# Shaping a minibinder against a Ruegeria Rap1a domain protein

The target is a Rap1a immunity protein domain-containing protein from an unclassified Ruegeria. Its binding site is mostly helical, with some loops, and mixes hydrophobic side chains with polar and charged ones.

Target sequence: MITRKTLISKLIFAATASFPQLSASQDFTSATVLDWDPVSQNALFQPSITMTNIVAMRTGEHDQIVTCINDWYGTEDQQAERHDEILRVLADYPEHHPQGIILAVIEKACGKF

The starting design is a minibinder of 70 residues in four helices: MTKEELIRILEEAPPEELFMAIFGELGAKNLEEFLDKLPPDIELDEETRERIIDIIERAGRELLREWRAQ

Folding the sequences together gives this model.
């Protein structure tokens, strides 16, 4: 059972604790994420992919892209493979914004919207 | 907490922090799961559900726009 205080604390502090440099920081690059442990890396990748899928779903006329992302990122084995692919691309572009790279990986796999 | 307090928290949170809290720390896999994780004393009629969904979707569009500009 989740109390009201616990939910509010999770919404306010969880993002800060997990991604202290995500807010207005200018230093957040692919190289930054490559230095994180795997748990922190996965905690960035999964929500970023989920957000992309939600936006594709809500903008309409992108049902093919949403279906593709669900198939591309659907199983636990696929998710691990996609995260490894993202890490390899991040290593190739260390000065780039990591979520821009994540978006590019999704668009290469499933199309632009 | 009341639904008005929840809406205010969601509207005021920076979009990046909002998404990482909901889909990262709370572990929701989609919007429906997030709504299911809300405290049961919050009464979610259809109007309130749609408003919450709209807030989250607008935050997502803002993030996506920012990511593409990088």
């Amino acid at each position: 059972m989740i109390t009201r205080k616990t939910l509010i604390s999770k919404l306010i502090f969880a993002a800060t604790a997990s991604f202290p440099q995500l807010s207005a920081s200018q230093d957040f690059t692919s190289a930054t994420v490559l230095d994180w442990d795997p748990v922190s890396q996965n905690a960035l990748f999964q929500p970023s992919i989920t957000m992309t899928n939600i936006v594709a779903m809500r903008t309409g006329e992108h049902d093919q892209i949403v279906t593709c992302i669900n198939d591309w990122y659907g199983t636990e084995d696929q998710q691990a493979e996609r995260h490894d692919e993202i890490l390899r691309v991040l290593a190739d572009y260390p000065e780039h914004h990591p979520q821009g790279i994540i978006l590019a990986v999704i668009e290469k796999a499933c199309g632009k919207f | 907490m009341t639904k008005e307090e929840l809406i205010r928290i969601l509207e005021e949170a920076p979009p990046e922090e909002l998404f990482m809290a909901i889909f990262g720390e709370l572990g929701a896999k989609n919007l429906e799961e997030f709504l299911d994780k809300l405290p049961p004393d919050i009464e979610l009629d259809e109007e309130t559900r749609e408003r919450i969904i709209d807030i989250i979707e607008r935050a997502g569009r803002e993030l996506l726009r920012e990511w593409r500009a990088q």

All structures and effects on binding described here come from computation, and none is measured. Each step mutates the parent sequence, meaning the best design so far, and is compared with it. Mutations are carried forward only when they rank higher.

## Helix 2, the loop after it and the C-terminal end

What does K29R do in the loop after the binder's helix 2?

The design ranks about the same, so K29 stays. Lysine and arginine both only graze target T50, and exchanging one long, positive side chain for another probably matters little so far toward the edge.

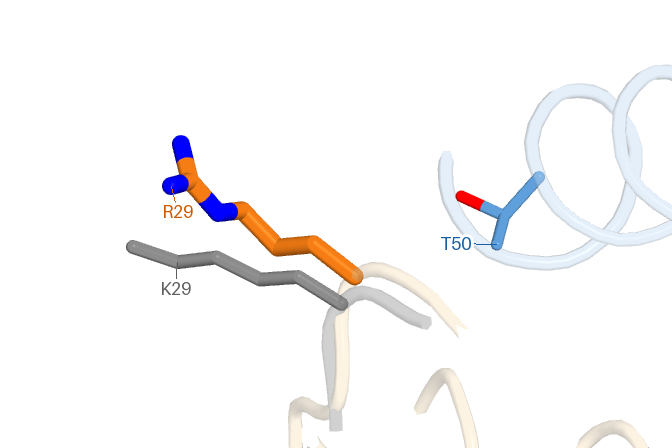
K29R beside target T50, with the old side chain in gray, the new one in orange and the target's residues in blue. Each close-up shows one of several predicted models, with close polar atoms joined by dashes; only those that persist from model to model count as bonds in the text.

How does W67L, in helix 4, affect the complex?

It is predicted to destabilize the complex and is dropped. Tryptophan lies against target S48, M51 and Q99, whereas leucine keeps Q99 and trades the others for H97. Contacts shift elsewhere too, including a new salt bridge from binder E25 to target K10, but these apparently cannot replace the broad indole ring.

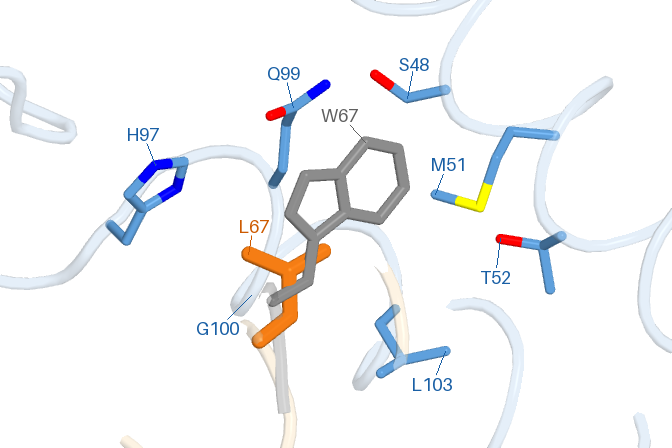
W67L among target S48, M51, H97 and Q99.

What comes of M20G+G24V in helix 2?

Predicted binding is essentially unchanged, and the parent sequence stands. Glycine gives up the methionine's packing against target F19 and P47, while valine, one turn along, settles onto P47. Binder F19 also gains contact with target P47 and S48. Losses and gains may cancel, though neither mutation is tested alone.

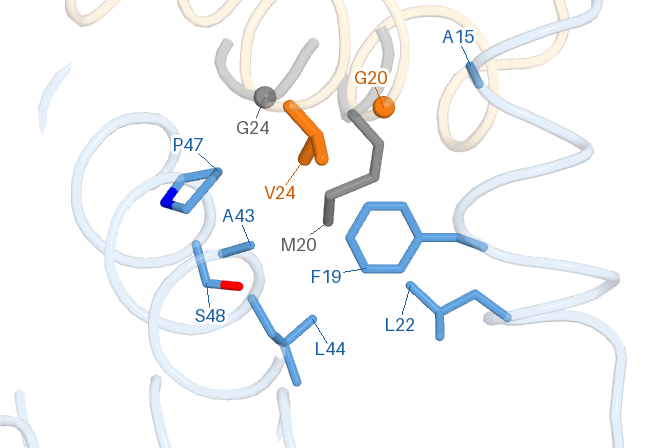
M20G+G24V with target F19, L44, P47 and S48.

How does the design fare with G60A+Q70R, in helix 4 and at the C-terminus?

It ranks lower, and neither mutation is kept. The added methyl at binder position 60 turns a glancing contact with target M51 into packing, and arginine rests on target H97 as glutamine does. Elsewhere, binder L26 loses target L11. These contacts neither explain the decline clearly nor assign it to one mutation.

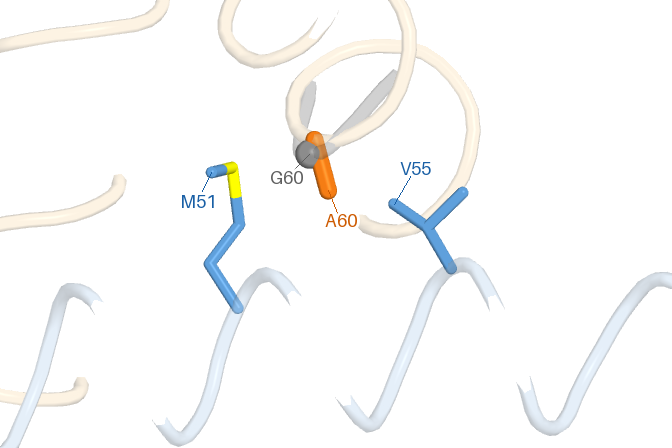
G60A next to target M51 and V55.

What happens when helix 2 takes E16Q+A21S?

The pair is predicted to improve binding and enters the parent sequence. Binder Q16 keeps the packing against target L22 and adds a hydrogen bond to target Q99, which now also bonds to binder W67. Serine loses the alanine's contact with target L11 and only brushes I12, A14 and A15. An amide can both donate and accept hydrogen bonds, so Q16 is a plausible source of the gain, but this step cannot separate the two mutations.

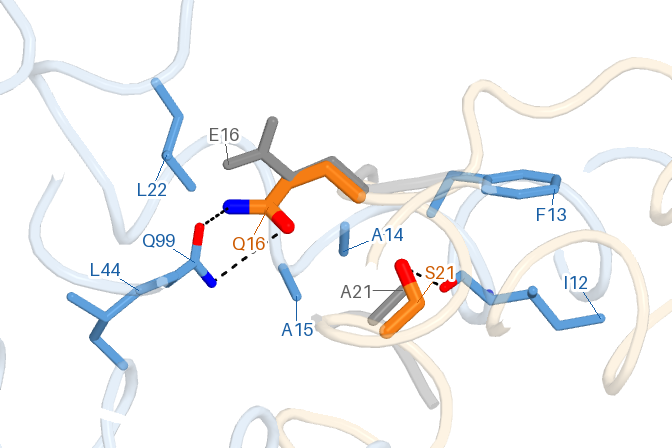
E16Q+A21S with target I12, A14, A15, L22 and Q99.

What follows from E25R, a charge reversal in helix 2?

This design ranks higher and becomes the parent sequence. Glutamate only skims target S18, arginine only skims target A14, and the hydrogen bond from binder W67 to target Q99 disappears, so the contacts do not account for the gain. One possibility is that this acidic binder benefits from carrying less negative charge.

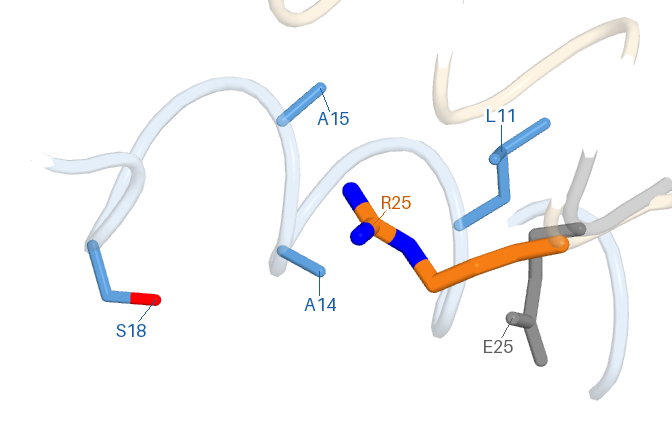
E25R near target A14 and S18.

How does helix 2 respond to M20E?

The mutation is predicted to impair binding, so M20 remains. Methionine spans target F19, L44 and P47, while glutamate holds only F19, and binder E57 loses its salt bridge to target R58. A carboxylate is probably costly to shield from water on this hydrophobic patch. The earlier glycine, tolerated alongside G24V, brings no such charge.

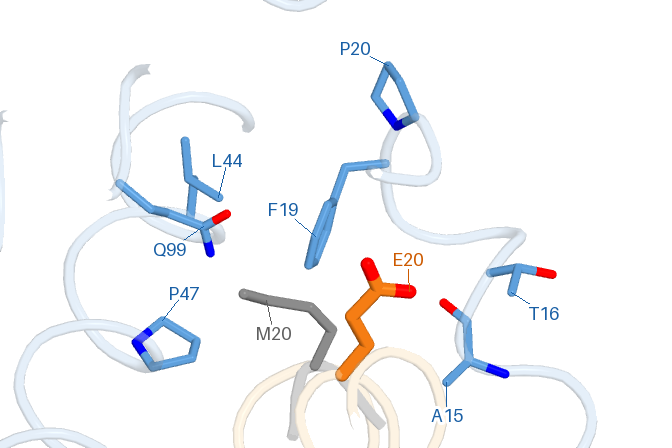
M20E facing target F19, L44 and P47.

What is the effect of W67Q in helix 4?

The design ranks far lower and is set aside. Glutamine stays against target Q99 and forms hydrogen bonds to H97 and the backbone of G100, but it loses the tryptophan's packing with target S48 and M51. Together with W67L, this suggests that neither a smaller hydrophobic group nor new hydrogen bonds can stand in for a large aromatic surface here.

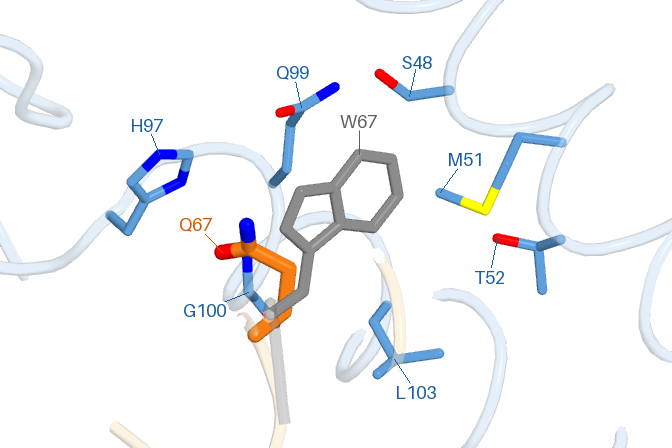
W67Q surrounded by target S48, M51, H97, Q99 and G100.

## The chain termini and helix 3

What does M1Y do at the binder's N-terminus?

It is predicted to destabilize the complex and is not kept. Methionine hardly reaches target I8, whereas tyrosine lies against both I8 and I12, and binder W67 regains its hydrogen bond to target Q99. The contacts leave the decline unexplained, a reminder that added packing need not improve a design.

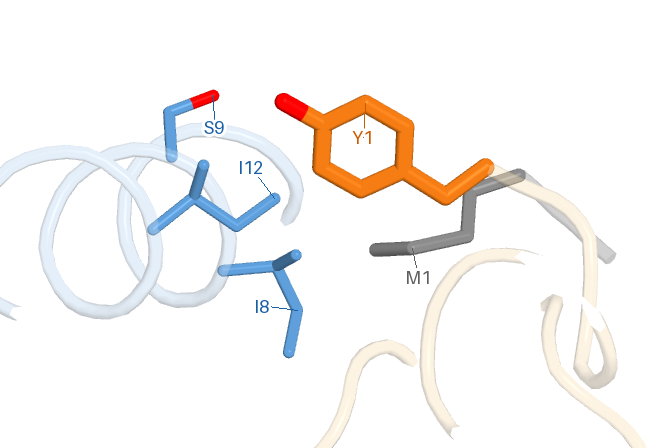
M1Y alongside target I8, S9 and I12.

And Q70W, at the other end of the chain?

The result ranks lower, leaving Q70 in place. Glutamine and tryptophan both rest against target H97, so the larger ring finds no new partner. It may simply leave hydrophobic surface exposed at the terminus.

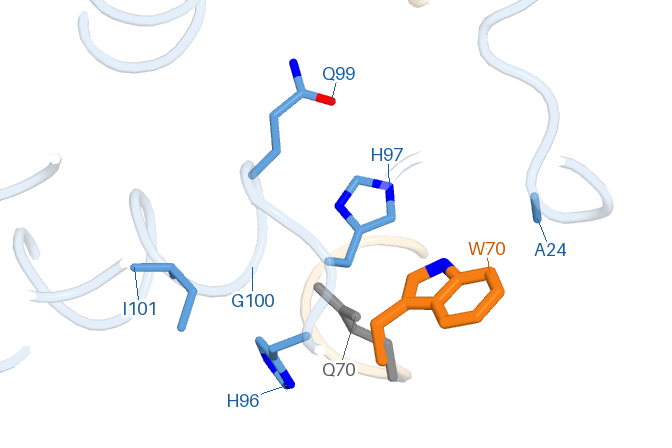
Q70W near target H96, H97 and Q99.

How does L31P play out in helix 3?

The ranking hardly moves, and L31 is retained. Proline preserves the leucine's packing against target I54. Target R58 changes partners, losing binder I53 and its salt bridge with D54 while gaining one with binder E32. The preserved nonpolar contact and the exchanged salt bridge may explain the even result.

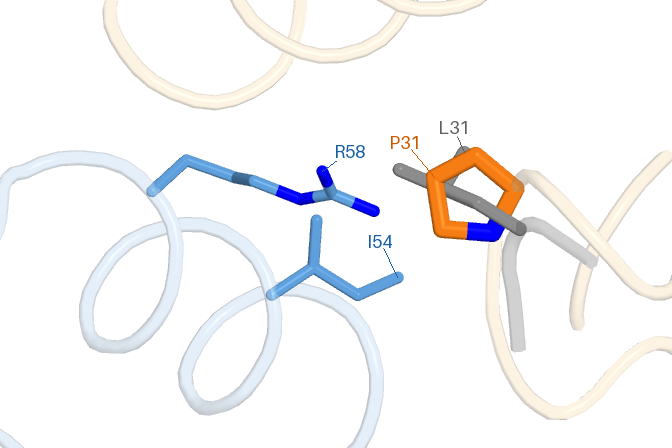
L31P with target I54 and R58.

What about L31T at the same position?

Threonine is predicted to impair binding and is discarded. It makes only marginal contact with target I54, and a new hydrogen bond from binder R25 to target S18 does not appear to compensate. Since leucine and proline both sit against I54 and rank alike, that nonpolar contact is probably what this position supplies.

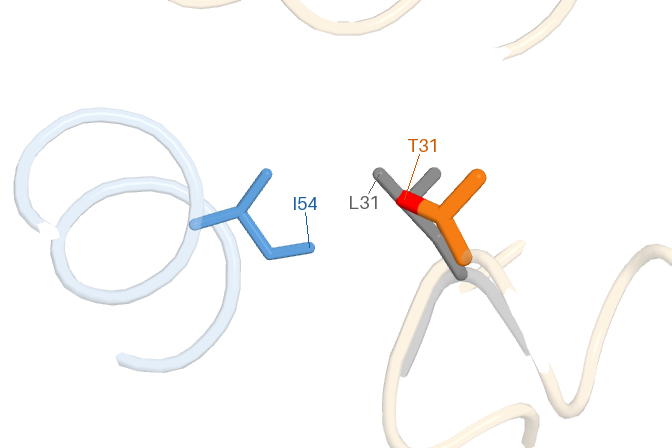
L31T opposite target I54.

## Across the binder's helical face

What does R68L change in helix 4?

It is predicted to destabilize the complex greatly, so R68 stays. Arginine lies along target L103, forms a salt bridge with E107 and donates a hydrogen bond to the backbone of F113. Leucine keeps only the L103 contact. Other contacts vanish too, including the salt bridge from binder E57 to target R58, but the missing guanidinium group is the likeliest cause.

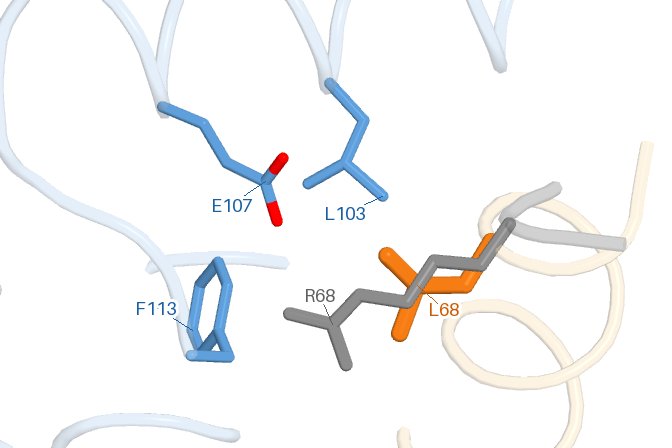
R68L with target L103, E107 and F113.

Where does E17Q, in helix 2, leave the design?

It ranks about level with the parent sequence and is not carried forward. Glutamate sits against target A15, while glutamine moves to target T16, packing there and making a hydrogen bond. This target loop seems to accept either arrangement.

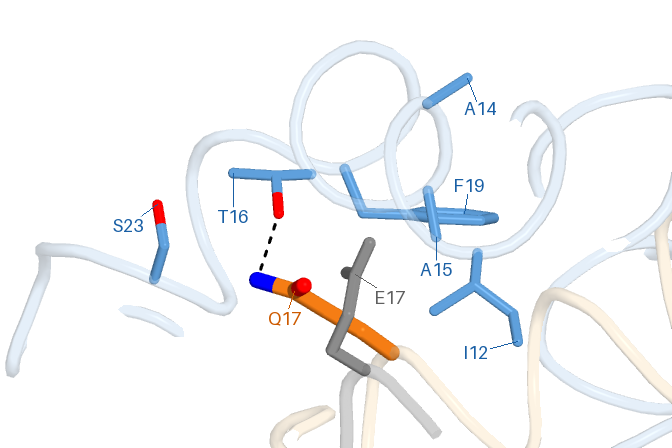
E17Q beside target A15 and T16.

How does K37F, in helix 3, compare with the parent sequence?

It ranks lower and is dropped. Lysine lightly touches target R4 and I8, and phenylalanine no more than brushes I8. Such faint contacts explain little, although an aromatic ring with nowhere to bury itself may suit this spot less than a charged side chain does.

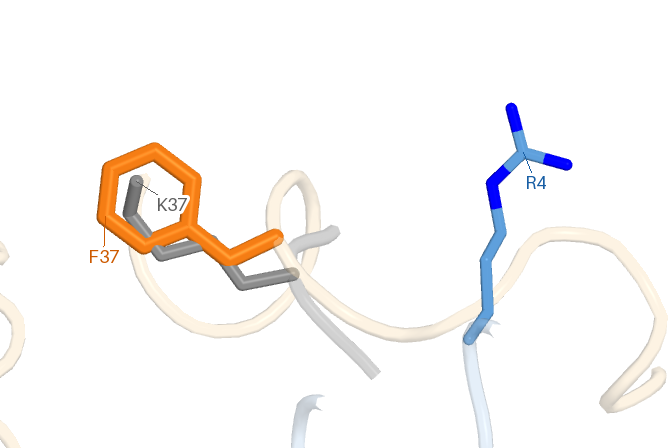
K37F near target R4.

What happens with F19Q in the binder's helix 2?

The mutation is predicted to improve binding greatly and joins the parent sequence. Phenylalanine lies against target M51, while glutamine reaches both P47 and M51. The packing around target M51 also reorganizes, with binder F23 and I56 gaining contact as L64 and W67 lose it, and binder M20 lets go of target L44. No new hydrogen bond appears, so the slimmer, more flexible side chain may help by letting the helices seat differently.

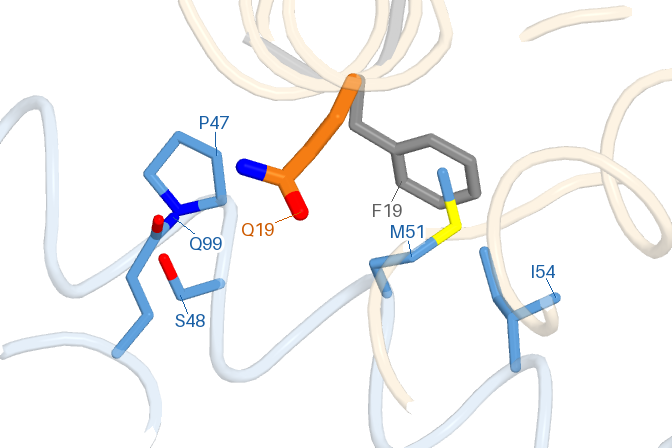
Binder F19Q with target P47, S48, M51 and I54.

What does I9W bring to helix 1?

Predicted binding stays about the same, and I9 is kept. Both side chains rest on target I12. The extra bulk seems to be tolerated without finding anything more to hold.

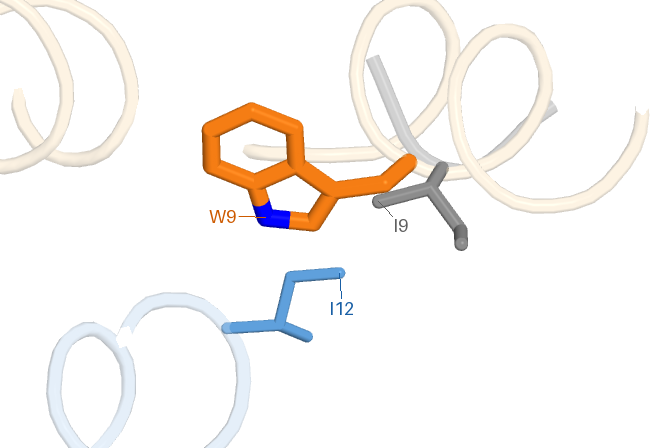
I9W against target I12.

## The interface as a whole

The best design carries E16Q+F19Q+A21S+E25R. It ranks far higher than the starting design, and its interface is predicted with confidence.

Final sequence: MTKEELIRILEEAPPQELQMSIFGRLGAKNLEEFLDKLPPDIELDEETRERIIDIIERAGRELLREWRAQ

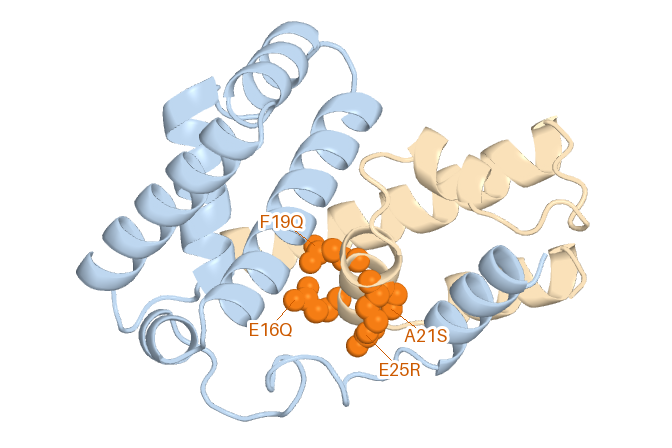
The final complex, with the target in pale blue, the binder in pale orange and the side chains that differ from the start as orange spheres.

What does this target want from a binder?

The predictions favor two anchors on binder helix 4. One is tryptophan at position 67, against target S48 and Q99. The other is arginine at 68, engaging target L103, E107 and the F113 backbone. In the final model, binder L64 also covers target V55, L103 and F113, and binder D54 and E57 pair with target R58, though no step tests these positions.

Elsewhere, the predictions favor nonpolar contact from binder position 20 to target F19 and P47, and from position 31 to target I54. At binder position 19, beside target P47 and M51, they strongly prefer glutamine to phenylalanine. They also favor binder Q16, which bonds to target Q99, together with S21, and they favor binder R25 for reasons the contacts do not reveal.

The predictions argue against shrinking binder W67, replacing the charged group of R68, putting an acid at position 20 or losing the packing at 31. Aromatic bulk at the binder's periphery brings no predicted benefit, making little difference at position 9 and ranking lower at 1, 37 and 70.